User: The target is a BrnT family toxin from Planktothricoides: MQLRFEWHEEKAENNLKKHGISFEEAKTVFNDPLSITIADSQHSDNEDRYIDIGRSSQGQLLVVVYTERQANIRIISCRKATKTERKIYEQS

The starting binder is a nanobody, numbered sequentially along its chain: QVQLQESGGGLVQAGGSLRLSCAASGSLFSFHRMGWYRQAPGKQREFVAISKRWQIFYAGSVKGRFTISRDNAKNTVYLQMNSLEPEDTAVYYCNVNLGIDNYWGQGTQVTVSA

Backbone model:
């Protein structure tokens, strides 16, 4: 089964301006076998929301916020991991 | 707290097959990372196979010979090891990652004789 990715283009543009990370790069985090997935219970009203910490294809450690439905991934935001999040990833 | 129970290790001749099992005491979801690592004497622990969501990853040295599978209803991950080689001799560890929490099994010895 292949993952399918979607996003709102305006959100992708805003994320690139604010954080310097494209959603095209963000989706490559899903190829990191060592990525950490955390369910976000604070946003459980309509769709399951998750946070992944993982390495992109460019080698950056990113935090990707997304929703998931039937292997369809909607990327909401992405930024670089903080030092604390990097320690969590490296200790996992 | 999750406890992991491994089984299926043993001694086998080169070319043979073994199937490892790892049962977890807690509920597991598709987004939880489950996998197998191994450590040979004098070497660092290395990943063998990882199952996370719809994605499966293999170390290059085992691709095509080993198959990971999971049964989420039984909270169990399996490793089918075919065409075993002496270089596969190691202690095999089950690993489950529940976000920031990471759990390891006790290890099961696999020995492949020439």
């Amino acid at each position: 089964m292949q993952l399918r990715f979607e996003w709102h283009e305006e959100k992708a543009e805003n994320n690139l301006k604010k954080h310097g990370i494209s959603f095209e790069e963000a989706k490559t985090v899903f190829n990191d076998p060592l990525s950490i997935t955390i369910a976000d219970s604070q946003h459980s009203d309509n769709e399951d929301r998750y946070i992944d910490i993982g390495r992109s294809s460019q080698g950056q450690l990113l935090v990707v916020v997304y929703t998931e439905r039937q292997a369809n991934i909607r990327i909401i935001s992405c930024r670089k991991a903080t030092k604390t999040e990097r320690k969590i990833y490296e200790q996992s | 707290q999750v406890q992991l129970q491994e089984s299926g290790g043993g001694l086998v001749q080169a070319g043979g097959s073994l199937r490892l099992s790892c049962a977890a005491s807690g509920s597991l979801f598709s987004f939880h990372r489950m996998g197998w690592y191994r450590q040979a004497p004098g070497k660092q622990r290395e990943f063998v196979a990882i199952s996370k969501r719809w994605q499966i990853f293999y170390a290059g040295s085992v691709k095509g010979r080993f198959t990971i599978s999971r049964d989420n209803a039984k909270n169990t991950v399996y490793l089918q090891m075919n065409s075993l080689e002496p270089e596969d001799t190691a202690v095999y560890y089950c690993n489950v990652n529940l976000g920031i929490d990471n759990y390891w099994g006790q290890g099961t010895q696999v020995t492949v004789s020439a």

Reply: All structures and binding changes here are computed, not measured, by a model that assesses predicted interfaces.

User: What do I50E and F57Y do in CDR2?

Reply: Predicted affinity decreases sharply. Both original residues rest against target P33, and F57 also touches target N31. The mutant has no reliable placement. Burying a charge beside proline is probably costly, but the substitutions cannot be judged separately.

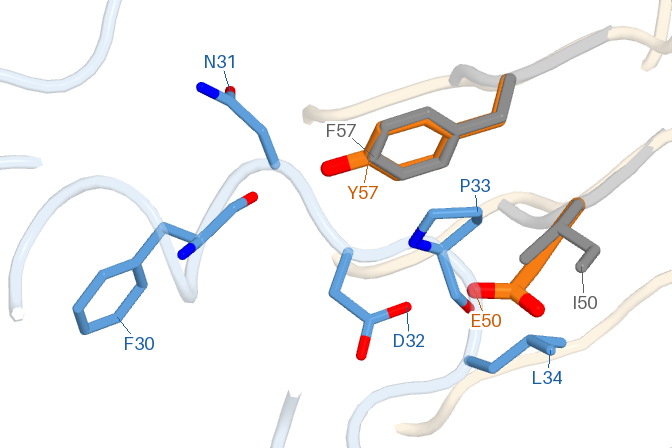
I50E and F57Y, overlaid on the earlier pose near target N31 and P33, with old side chains gray, new ones orange and target residues blue. In every panel, a dashed line is a polar contact in that particular model; the discussion ignores those that don't recur across predictions.

User: What about F31L, Q55D and F57M?

Reply: They are expected to hurt. In CDR1, F31 lies against target T37, A39 and Y50, while Q55 in CDR2 touches target L3 and hydrogen-bonds to the target's F30 backbone. Losing two aromatic rings may matter, though the mutant's pose is too uncertain to tell.

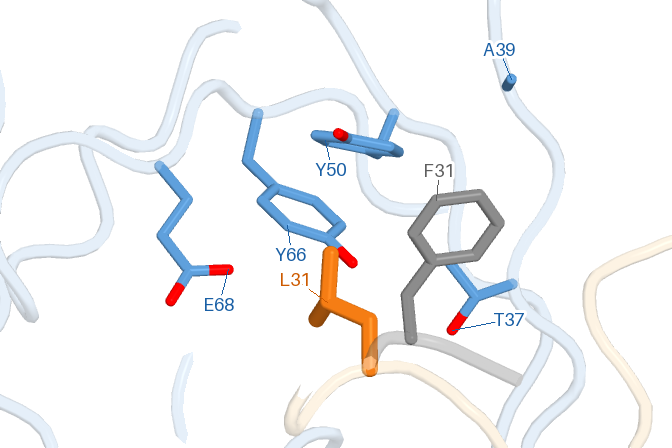
F31L beside target T37, A39 and Y50.

User: And I100Y in CDR3?

Reply: Predicted affinity increases, making this the best design so far. Isoleucine reaches only target I88, whereas tyrosine spans I38 and I88, and binder N97 gains contact with target I36. The broad ring likely covers more of this hydrophobic patch.

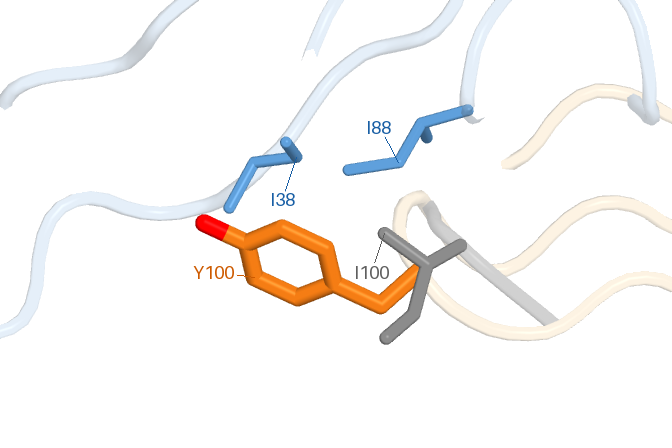
I100Y with target I38 and I88.

User: With Y100 kept, how do F31T, R33S and R53H fare?

Reply: Predicted affinity falls. T31 only grazes target Y50, and S33 loses arginine's hydrogen bond to the target's L34 backbone. Where R53 bonds to target Y66, H53 bonds to T37, D52, Y66 and E68 and touches L3 and F30. Those gains may be outweighed by the CDR1 losses and by lost CDR3 contacts with target I36 and S92.

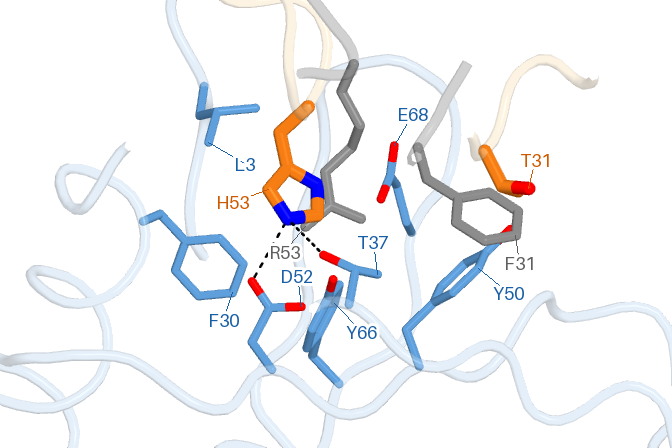
R53H and F31T among target T37, Y50, D52, Y66 and E68.

User: What if R33W, K52Y and R53F go in?

Reply: They are expected to hurt badly. The original basic residues hydrogen-bond to target L34, S35 and Y66, respectively. No dependable pose emerges for the mutant, but bulky rings plausibly fit poorly where flexible chains reach polar partners.

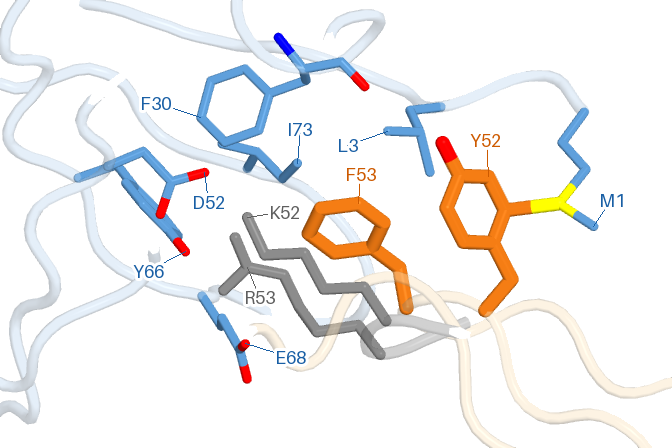
R53F and K52Y near target F30, D52, Y66 and E68.

User: How about W54Y in CDR2 with N97Q in CDR3?

Reply: This pair is expected to help and joins the best design so far. Y54 keeps tryptophan's contacts with target M1 and A71 and its hydrogen bond to E68, and adds L3 and Q70. Q97 touches target I36, as asparagine does. Binder K52 trades its backbone bond from target S35 to D32, while binder F31 loses target T37 and Y50. The smaller ring may fit better, but neither substitution is tested alone.

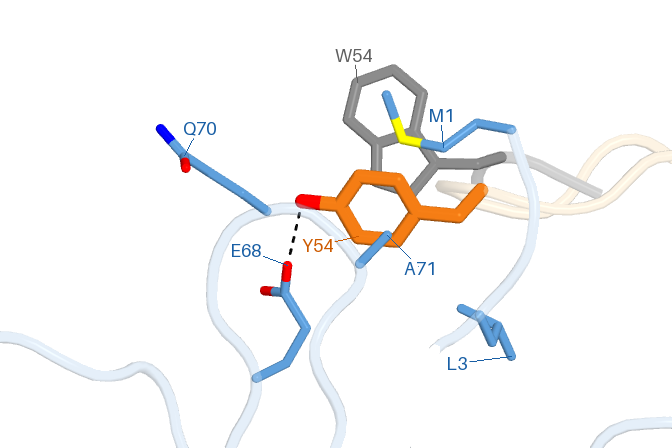
W54Y among target M1, L3, E68, Q70 and A71.

User: From there, what do Q55V and Q97H do?

Reply: Predicted affinity decreases, and the binder shifts position. V55 touches target N31 and P33, giving up glutamine's contact with L3 and its bond to the F30 backbone. H97 keeps target I36 and adds S92. Valine's side chain cannot hydrogen-bond, which may contribute.

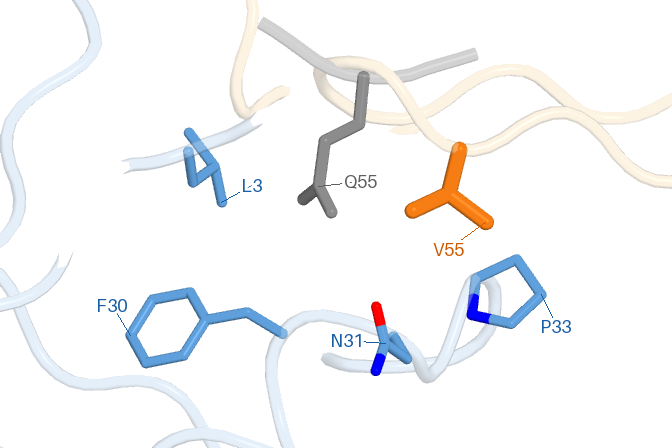
Q55V near target L3, F30, N31 and P33.

User: What about I50P alone?

Reply: The predicted decrease in affinity is large. Proline still touches target P33, but binder K52 leaves target P33 and the D32 backbone for T37 and D52. Proline lacks a backbone NH and may distort the strand that positions CDR2.

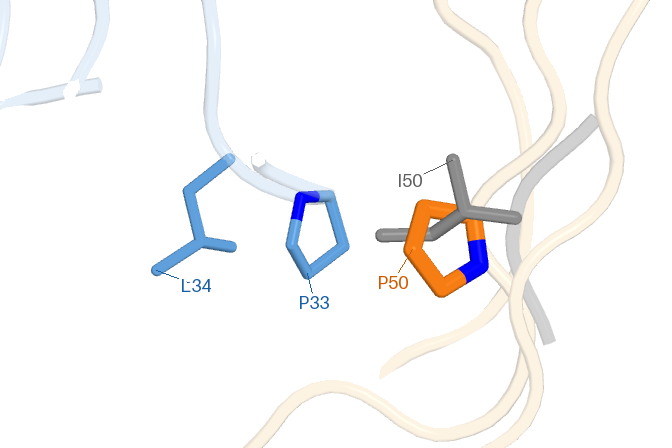
I50P beside target P33 and L34.

User: And K52R, Y54K and Y100N together?

Reply: Predicted affinity drops steeply, and the model cannot settle on a pose. The mutant alters K52, which bonds to target D32 and S35, and removes the rings facing target L3 and E68 and target I38 and I88. Any of these could be responsible.

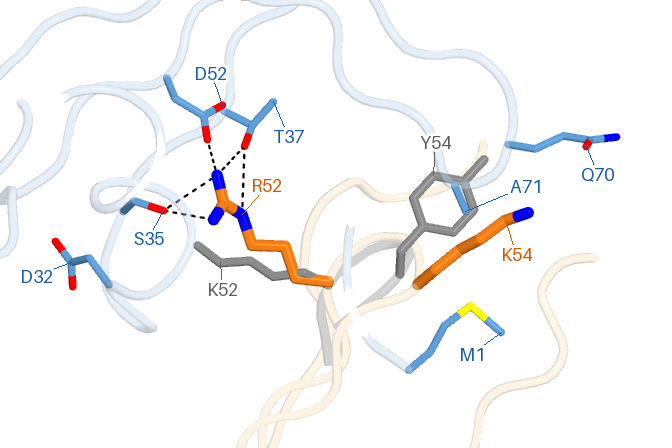
K52R and Y54K near target M1, D32, S35, Q70 and A71.

User: What happens with F29S and H32E in CDR1, plus I56T in CDR2?

Reply: They are expected to help, and all three enter the best design so far. None of the new residues consistently touches the target, and E32 gives up histidine's contacts with target T37 and Y50. Binder F31 takes those over, and binder R33 settles against target L34. The benefit may come indirectly from loop shape, with no single substitution isolated.

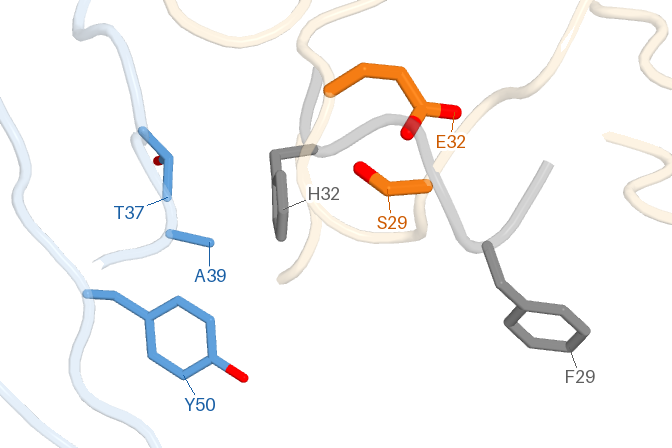
H32E and F29S near target T37, A39 and Y50.

User: On that background, what does F57L do?

Reply: It is expected to hurt severely. Phenylalanine touches target N31 and P33, but leucine keeps only N31, and binder K52 loses its bond to the target's D32 backbone. Aromatic faces stack well on proline, so hydrophobicity alone seems insufficient.

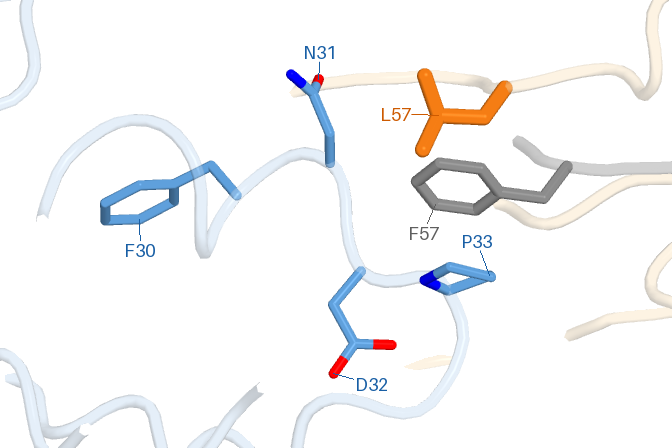
F57L beside target N31 and P33.

User: What about M34V in CDR1 with I50P?

Reply: Predicted affinity goes down. Binder position 34 makes no lasting target contact with either side chain. P50 keeps target P33, but binder F31 loses target T37 and Y50. Proline is the likelier cause, given its effect alone.

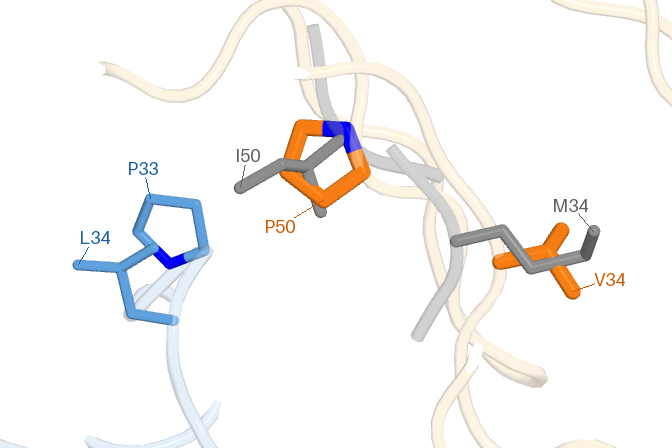
I50P and M34V near target P33 and L34.

User: How do F31Y and N102A compare?

Reply: Predicted affinity is essentially unchanged, so neither is kept. Y31 leaves target T37 and Y50, while binder E32 picks up T37. In CDR3, A102 touches target S92 just as asparagine does, suggesting that the amide is dispensable.

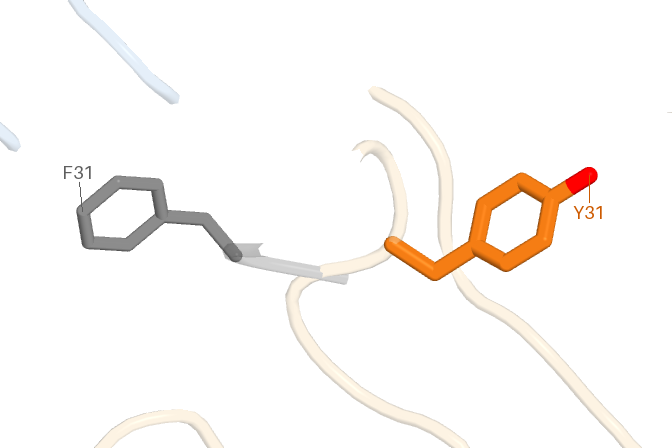
F31Y, with the old binder overlaid on the new pose and no target residue close enough to draw.

User: And D101K in CDR3?

Reply: This charge reversal is expected to hurt. Neither side chain stays in touch with the target, though binder F31 loses target T37 and Y50. The contacts offer no direct explanation; aspartate may help shape the loop.

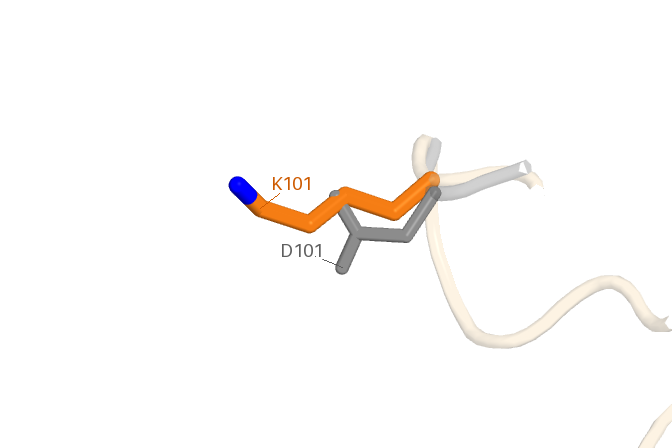
D101K, with no target residue close enough to draw.

User: What does F31Y do by itself?

Reply: Predicted affinity holds about level, and F31 stays. Tyrosine keeps target T37 and Y50 and adds A39, so the hydroxyl appears tolerated without offering an advantage.

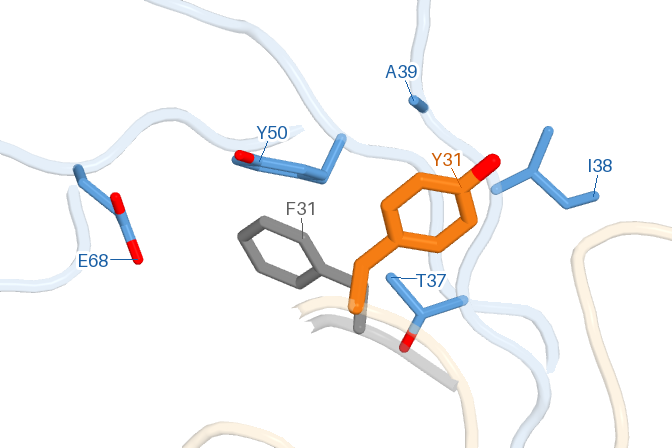
F31Y beside target T37, A39 and Y50.

User: What about R33G and F57T?

Reply: Together they decrease predicted affinity greatly, leaving no trustworthy pose. They remove the arginine that meets target L34 and the ring against target N31 and P33. Losing that ring could be enough, judging by F57L.

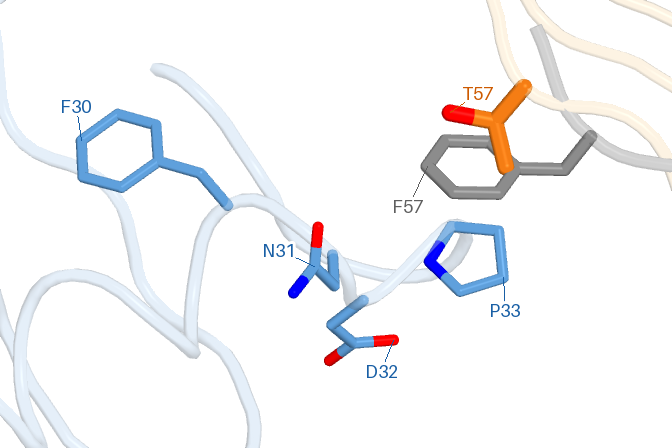
F57T near target N31 and P33.

User: And F31Y, I50P and N102A combined?

Reply: The combination is expected to hurt. Y31 loses target T37 and Y50, while P50 and A102 keep target P33 and S92. Binder K52 and Y54 lose their hydrogen bonds to target D32 and E68. Since the other two substitutions are neutral as a pair, I50P is the likely cause.

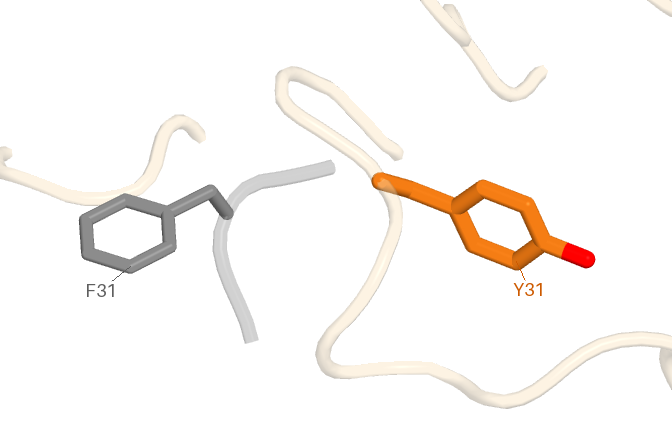
F31Y, with the old binder overlaid on the new pose and no target residue near enough to show.

User: Which design comes out best overall?

Reply: The one carrying F29S, H32E, W54Y, I56T, N97Q and I100Y. Its predicted affinity is far above the start's, with moderate confidence in the modelled interface.

Its sequence is: QVQLQESGGGLVQAGGSLRLSCAASGSLSSFERMGWYRQAPGKQREFVAISKRYQTFYAGSVKGRFTISRDNAKNTVYLQMNSLEPEDTAVYYCNVQLGYDNYWGQGTQVTVSA

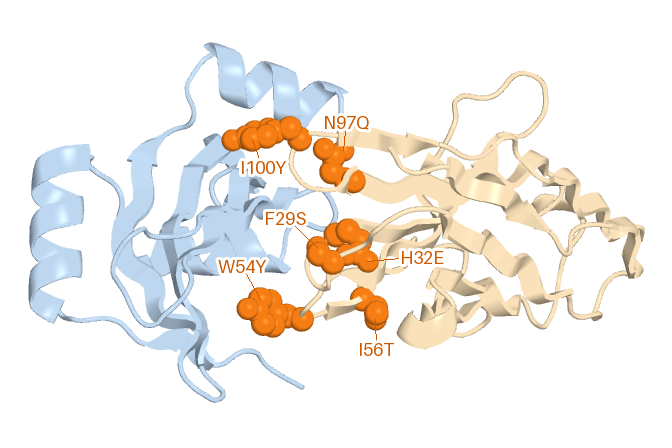
The final complex, with the target pale blue, the binder pale orange and side chains that differ from the start as orange spheres.

User: What does this target want from a binder?

Reply: The predictions favor hydrophobic cover for target P33, supplied by binder I50 and the ring of F57. Beside it, the long, basic R33 and K52 hydrogen-bond to the target's backbone at D32, L34 and S35, while binder R53 forms a salt bridge with target E68 and binder Q55 touches target L3. These polar residues are only replaced in combinations, so their individual importance is less certain.

Tyrosine at binder position 100 suits target I38 and I88, the one gain traced to a single substitution. The favored design also places Y54 against target L3, F30, E68 and I73, and Q97 against target I36 and S92. Binder position 31 accepts phenylalanine or tyrosine, and 102 appears to tolerate alanine.

The predictions argue against proline at binder position 50, losing the ring at 57, lysine at 101, and replacing the basic residues at 33, 52 and 53 all together with aromatics.